The target is the TnpV protein from Peptoniphilaceae.

Target sequence: MTVKVMDNKQYQKINGYWIPETKIESEQRPIRKYGHMRWKYLRESEKLSDMELLSELEITGQLMNYLADIEEEAEKIKDSRSAMMKERKIDSSLQKSNYQAYLQGVLQIEMELEEVILNTIVYA

Starting nanobody binder, numbered sequentially along its chain: QVQLQESGGGLVQAGGSLRLSCAASGSISNIYLVTWYRQAPGKQREWVATMLGETIKIYASSVEGRFTLSRDNAKNTVYLQMNSLKPEDTAVYYCNLYFRRRDYWGQGTQVTVSS

Structure prediction before any mutation:
Amino acid sequence: MTVKVMDNKQYQKINGYWIPETKIESEQRPIRKYGHMRWKYLRESEKLSDMELLSELEITGQLMNYLADIEEEAEKIKDSRSAMMKERKIDSSLQKSNYQAYLQGVLQIEMELEEVILNTIVYA
Amino acid sequence: QVQLQESGGGLVQAGGSLRLSCAASGSISNIYLVTWYRQAPGKQREWVATMLGETIKIYASSVEGRFTLSRDNAKNTVYLQMNSLKPEDTAVYYCNLYFRRRDYWGQGTQVTVSS
């Protein structure tokens, strides 16, 4: 029987200690840029549906899991980066022959992915 | 829950066109990652095209220039316009929606391209 000490909510009792189930899942799923941006957006939103969503997540103890889910969804969108680079022929051959075009291509892809993440996930 | 329905398949002669539809229903606020796959008899499922949000569309090299993704947000539907069809495009076409960490699949629609 193994004991792991966590400092968060929604506990599972293991071997006489309460271990947070939500904390365990959150520690394995990082909340980074997009999760923090989503949280800020929800806190500042004046839309009733967003206010209701944030309240429900806080009351149920699911906020950190939700923000981790947001981060994973954003990372899933970013997984298309390599396919976009391949389709647009932004590769080592271009890097050698025209470094400026290579940089512009990479930056354009990153801007497009960022815009999709913001519009469809963070500010949804 | 989320459900997907493909439609628009059929029999067409080489050089012809078809438009496939992938209609999503249920509790969906946004369609942001939709992928088309196809599977010919005796072959592994093959990636065809991906739509990310409203602006990013990515195609397999075998279909680039012939297939076009589009969407109708009012209907929660993504379309695959297939032009200049070849017998090699014959397959069951599936759409996949990634939403809230889950993959949702339709039942598939048969496309048959005769020579």

Every structure and outcome here is a computed prediction, not a laboratory measurement.

## Design 1

What does I58T+R101Y, in the binder's CDR2 and CDR3 loops, do to the starting design?

Prediction: It is predicted to bind much worse, and the starting design remains the incumbent. Ile58 rests against target Ala83, Met84 and Glu87, while Arg101 forms salt bridges with target Asp69 and Glu72. The variant has no reliable pose, but the loss of hydrophobic surface or of positive charge could be responsible.

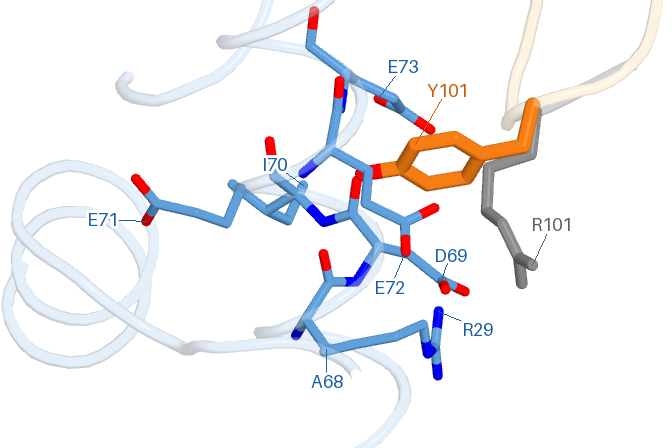
R101Y overlaid on the earlier pose near target Asp69 and Glu72, with the old side chain gray, the new one orange and target residues blue. In every panel, a dashed line is a polar contact in that particular model; the text follows the consensus of the predictions, so the two can differ.

## Design 2

How does L33F+E54N, in CDR1 and CDR2, compare?

Prediction: Predicted affinity rises, making this the incumbent. Leu33 lies against target Lys76, and the larger Phe33 reaches Ile77 too, although binder Leu52 loses its packing there. Position 54 makes no lasting contact either way. The ring plausibly covers this greasy patch better, but neither swap is tested alone.

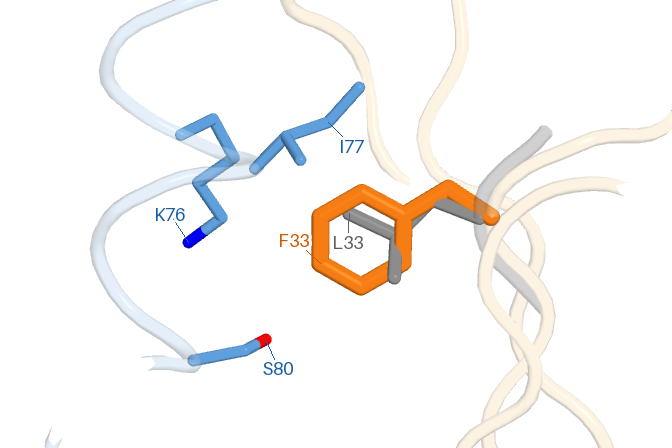
L33F beside target Lys76, Ile77 and Ser80.

## Design 3

What follows from I28T+Y32N+K57T, in CDR1 and CDR2?

Prediction: Predicted binding is improved, and all three swaps carry forward. Tyr32 hydrogen-bonds to target Glu73 and touches Ile77, Thr120 and Ile121, whereas the smaller Asn32 keeps only Thr120. Position 28 stays off the interface, and position 57 still grazes target Glu87. These contacts do not explain the gain.

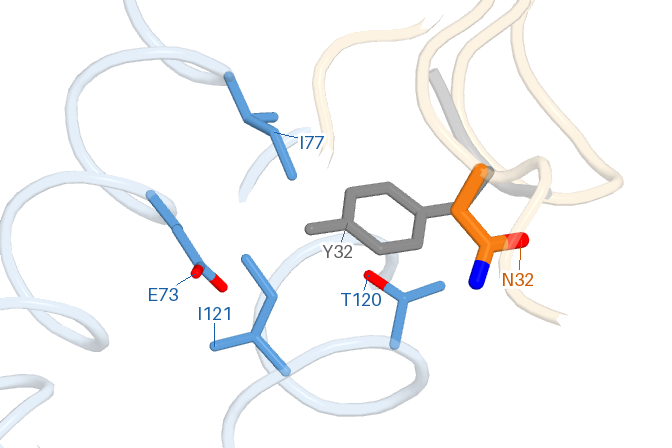
Y32N with target Glu73, Ile77, Thr120 and Ile121.

## Design 4

How does the incumbent respond to L52T+Y98D+R100Y, in CDR2 and CDR3?

Prediction: Predicted affinity falls sharply, so the swaps are dropped. Tyr98 lies against target Glu73 and Lys76. Leu52 brushes target Ile77, Ser80, Leu113 and Val116, and Arg100 skims Glu73. No dependable pose emerges, though trading a ring for a negative charge near Glu73 is a plausible liability.

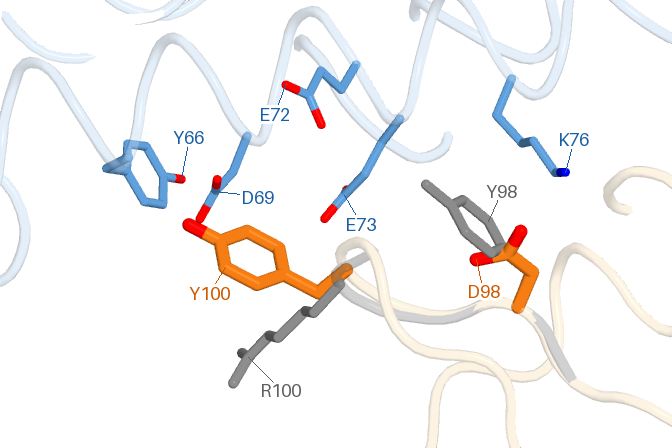
Y98D+R100Y overlaid on the earlier pose near target Glu73 and Lys76.

## Design 5

What about F33W+L52I+R100K, one swap in each loop?

Prediction: The set is predicted to be very harmful and is discarded. Each swap keeps its chemical class, yet the model cannot place the binder with confidence. Shape may matter, since the bulkier Trp33 and the differently branched Ile52 would both have to fit around target Ile77.

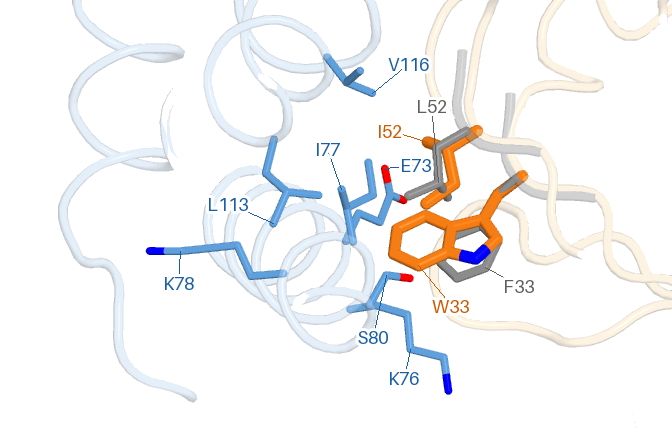
F33W+L52I overlaid on the earlier pose near target Lys76, Ile77 and Leu113.

## Design 6

Where does G53K+R100L, in CDR2 and CDR3, lead?

Prediction: Predicted affinity is far lower, and the incumbent stays. Gly53 sits just against target Val116 and Thr120, where a long, charged lysine may lack room. Leu100 also removes a positive charge near target Glu73. Without a reliable pose, the cause is uncertain.

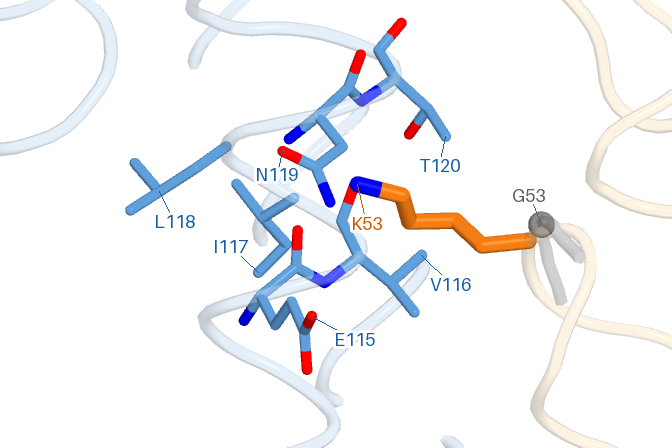
G53K overlaid on the earlier pose near target Val116 and Thr120.

## Design 7

What happens with N32S+L52A, in CDR1 and CDR2?

Prediction: The variant is predicted to bind far worse and is set aside. Both swaps shorten side chains, Asn32 at target Thr120 and Leu52 beside target Ile77, Leu113 and Val116. They might leave gaps, but there is no trustworthy pose to confirm this.

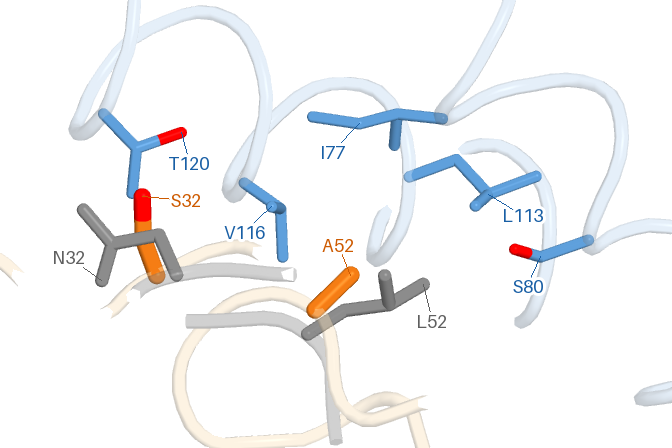
N32S+L52A with target Ile77, Leu113, Val116 and Thr120.

## Design 8

How does L52V+I56V+T57S, all in CDR2, fare?

Prediction: Predicted binding is greatly reduced, leaving the incumbent in place. Ile56 nestles among target Met84, Glu112, Leu113 and Val116. Each swap removes one carbon, which may loosen the loop's fit on this mostly hydrophobic patch. The variant's placement is unresolved.

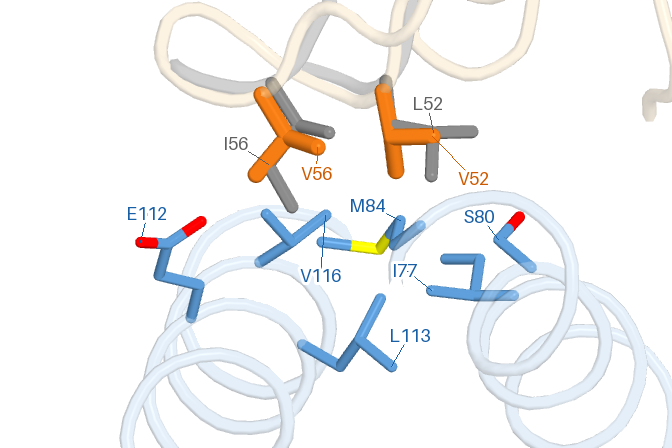
L52V+I56V with target Ile77, Met84, Leu113 and Val116.

## Design 9

What is the effect of F33Y+L52H+G53N, in CDR1 and CDR2?

Prediction: Predicted affinity drops steeply, and nothing is kept. All three swaps add polar groups near target Ile77, Leu113 or Val116, whose side chains offer no hydrogen-bond partners. That mismatch is a possible cause, though no convincing pose is found.

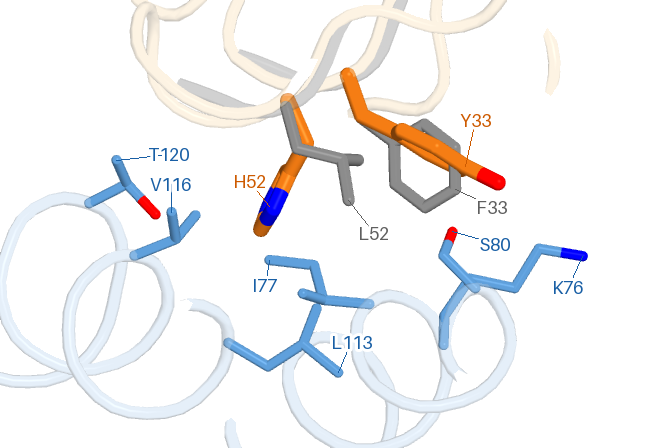
F33Y+L52H overlaid on the earlier pose near target Lys76, Ile77 and Val116.

## Design 10

What does F33Y+R100N, in CDR1 and CDR3, change?

Prediction: Predicted affinity is lower, so the incumbent holds. Like Phe33, Tyr33 rests on target Lys76 and Ile77. Asn100 and binder Arg101 gain backbone hydrogen bonds with target Glu73, and binder Leu52 regains its packing on Ile77. The added contacts leave the decline unexplained.

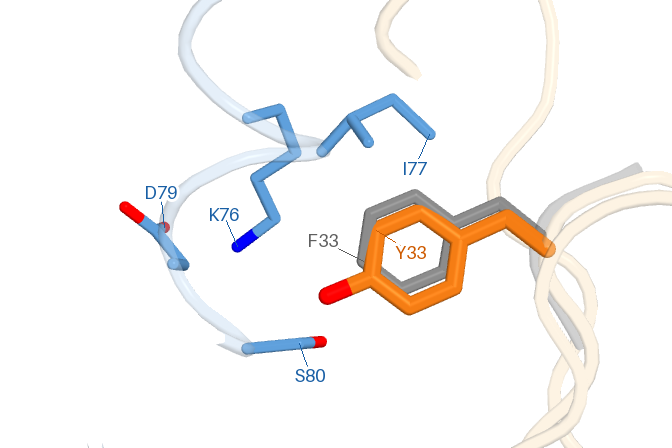
F33Y beside target Lys76 and Ile77.

## Design 11

How does Y98H+R101Y, within CDR3, compare?

Prediction: The pair is predicted to be strongly harmful and is rejected. His98 keeps the packing on target Glu73 and Lys76 and adds a hydrogen bond to Glu73. Tyr101 touches target Tyr66, Asp69 and Glu73, with a backbone hydrogen bond to Glu73, and removes the like-charge pairing with target Arg29. However, the salt bridges to Asp69 and Glu72 disappear. Design 1 shares R101Y, suggesting that this acidic patch favors a positive partner.

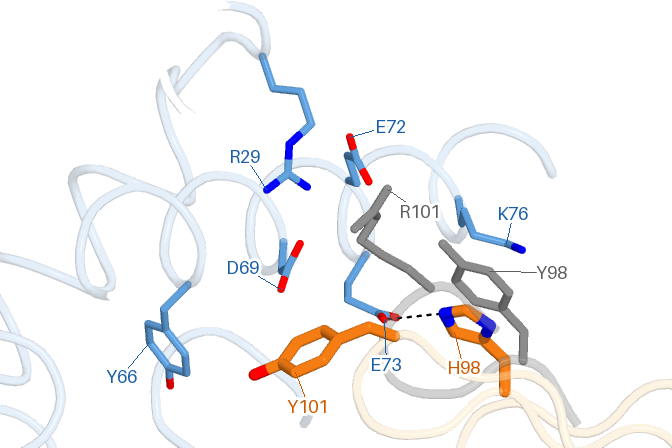
Y98H+R101Y with target Asp69, Glu72, Glu73 and Lys76.

## Design 12

What comes of L52P+I56M+I58M, all in CDR2?

Prediction: Predicted binding is severely reduced, and the incumbent is retained. Ile56 and Ile58 both press on target Met84. Flexible methionines may fit there less snugly, and proline may distort the loop, but no credible pose is available to check.

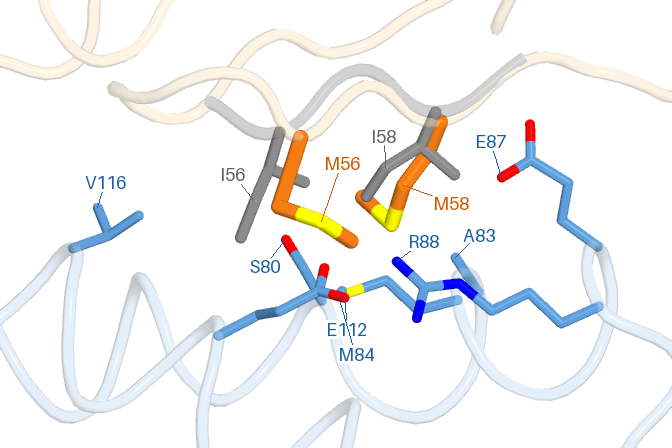
I56M+I58M overlaid on the earlier pose near target Ala83, Met84 and Val116.

## Design 13

What about I58Q+Y98F, in CDR2 and CDR3?

Prediction: Predicted affinity is much lower, so neither swap survives. Gln58 would bring a polar amide to target Ala83 and Met84, while Phe98 lacks tyrosine's hydroxyl near target Glu73 and Lys76. The pose is uncertain, but design 1 also pairs a polar residue at 58 with a large decline.

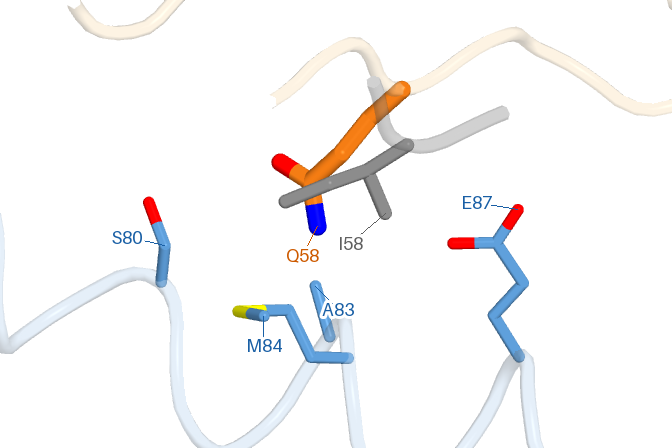
I58Q with target Ala83, Met84 and Glu87.

## Design 14

How does F33H+I56V+R100Y, spanning all three loops, perform?

Prediction: It is predicted to bind much worse and is not adopted. His33 still meets target Lys76 and Ile77, and Tyr100 only grazes target Glu73. Val56 keeps target Met84 and Val116 but loses Glu112 and Leu113, while binder Leu52 settles onto Ile77 and Val116. As in design 8, valine may be too short at 56, though the other swaps could contribute.

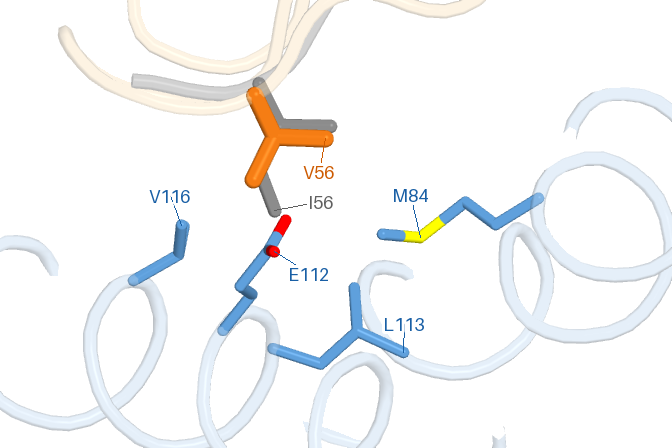
I56V with target Met84, Glu112, Leu113 and Val116.

## Design 15

What results from N32Y+F33Y+T57K, in CDR1 and CDR2?

Prediction: Predicted affinity falls, and the incumbent stands. Tyr32 touches target Thr120, Tyr33 touches Lys76 and Ile77, and Lys57 skims Glu87, just as their predecessors do. The contacts give no explanation, although F33Y also accompanies the declines in designs 9 and 10.

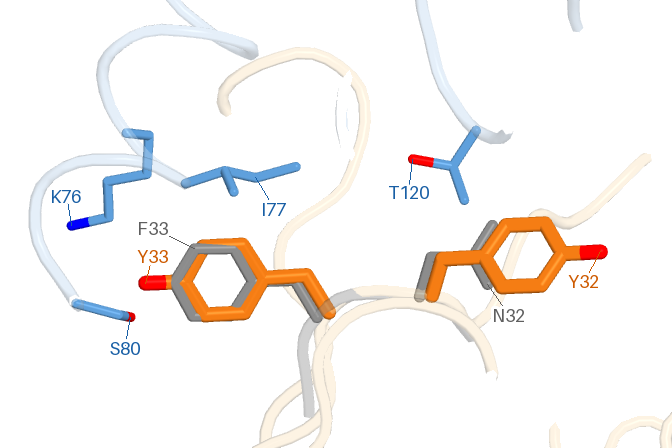
N32Y+F33Y with target Lys76, Ile77 and Thr120.

## Design 16

What does F99R+R100L, within CDR3, do?

Prediction: The pair is predicted to be helpful and joins the incumbent. Phe99 has no lasting contact, whereas Arg99 forms a salt bridge with target Glu73. Arg100 only skims Glu73, but Leu100 makes a backbone hydrogen bond with it and lies against target Tyr66, Asp69 and Ile70. Binder Leu52 packs on Ile77 again, while binder Arg101 loses its Asp69 salt bridge and now touches target Arg29.

Moving the charge along by one position appears to give both side chains suitable partners. R100L also occurs in design 6, so that design's decline may stem from G53K, or leucine may need Arg99 beside it.

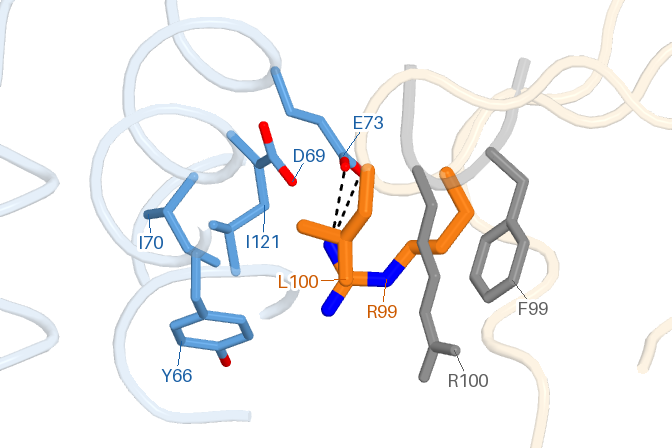
F99R+R100L with target Tyr66, Asp69, Ile70 and Glu73.

## What the predictions favor

Design 16 is the best overall and is predicted to bind far better than the start, with a confidently modelled interface. It carries I28T+Y32N+L33F+E54N+K57T+F99R+R100L.

Final sequence: QVQLQESGGGLVQAGGSLRLSCAASGSTSNINFVTWYRQAPGKQREWVATMLGNTITIYASSVEGRFTLSRDNAKNTVYLQMNSLKPEDTAVYYCNLYRLRRDYWGQGTQVTVSS

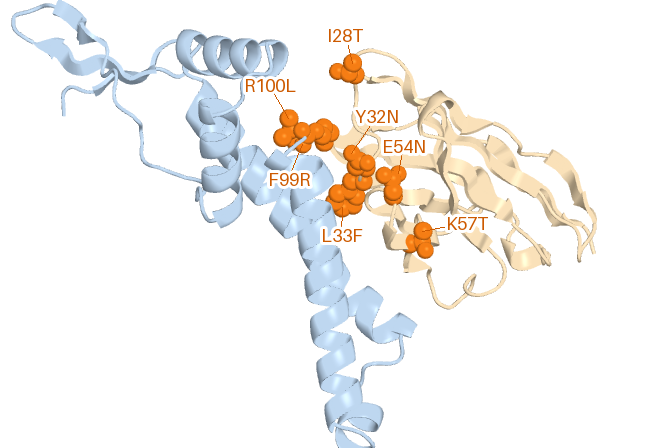
The final complex, with the target pale blue, the binder pale orange and side chains that differ from the start as orange spheres.

On the target's largely hydrophobic helical surface, the predictions favor nonpolar binder side chains of well-matched shape: Phe33 on Lys76 and Ile77, Leu52 on Ile77, Ile56 on Met84, Leu113 and Val116, and Ile58 on Ala83 and Met84. Binder Asn32 suffices at target Thr120, and binder Tyr59 adds a backbone hydrogen bond with target Glu87.

At the acidic patch, they favor positive charge, with binder Arg99 paired to target Glu73 and Arg101 to Glu72. Alongside these, binder Tyr98 covers target Glu73 and Lys76, and Leu100 covers Tyr66 and Ile70.

The predictions argue against replacing binder Leu52, Tyr98 or Arg101, enlarging Gly53, shortening Ile56, or putting polar groups at 33 or 58. Because every design combines swaps, these preferences for single positions remain inferences.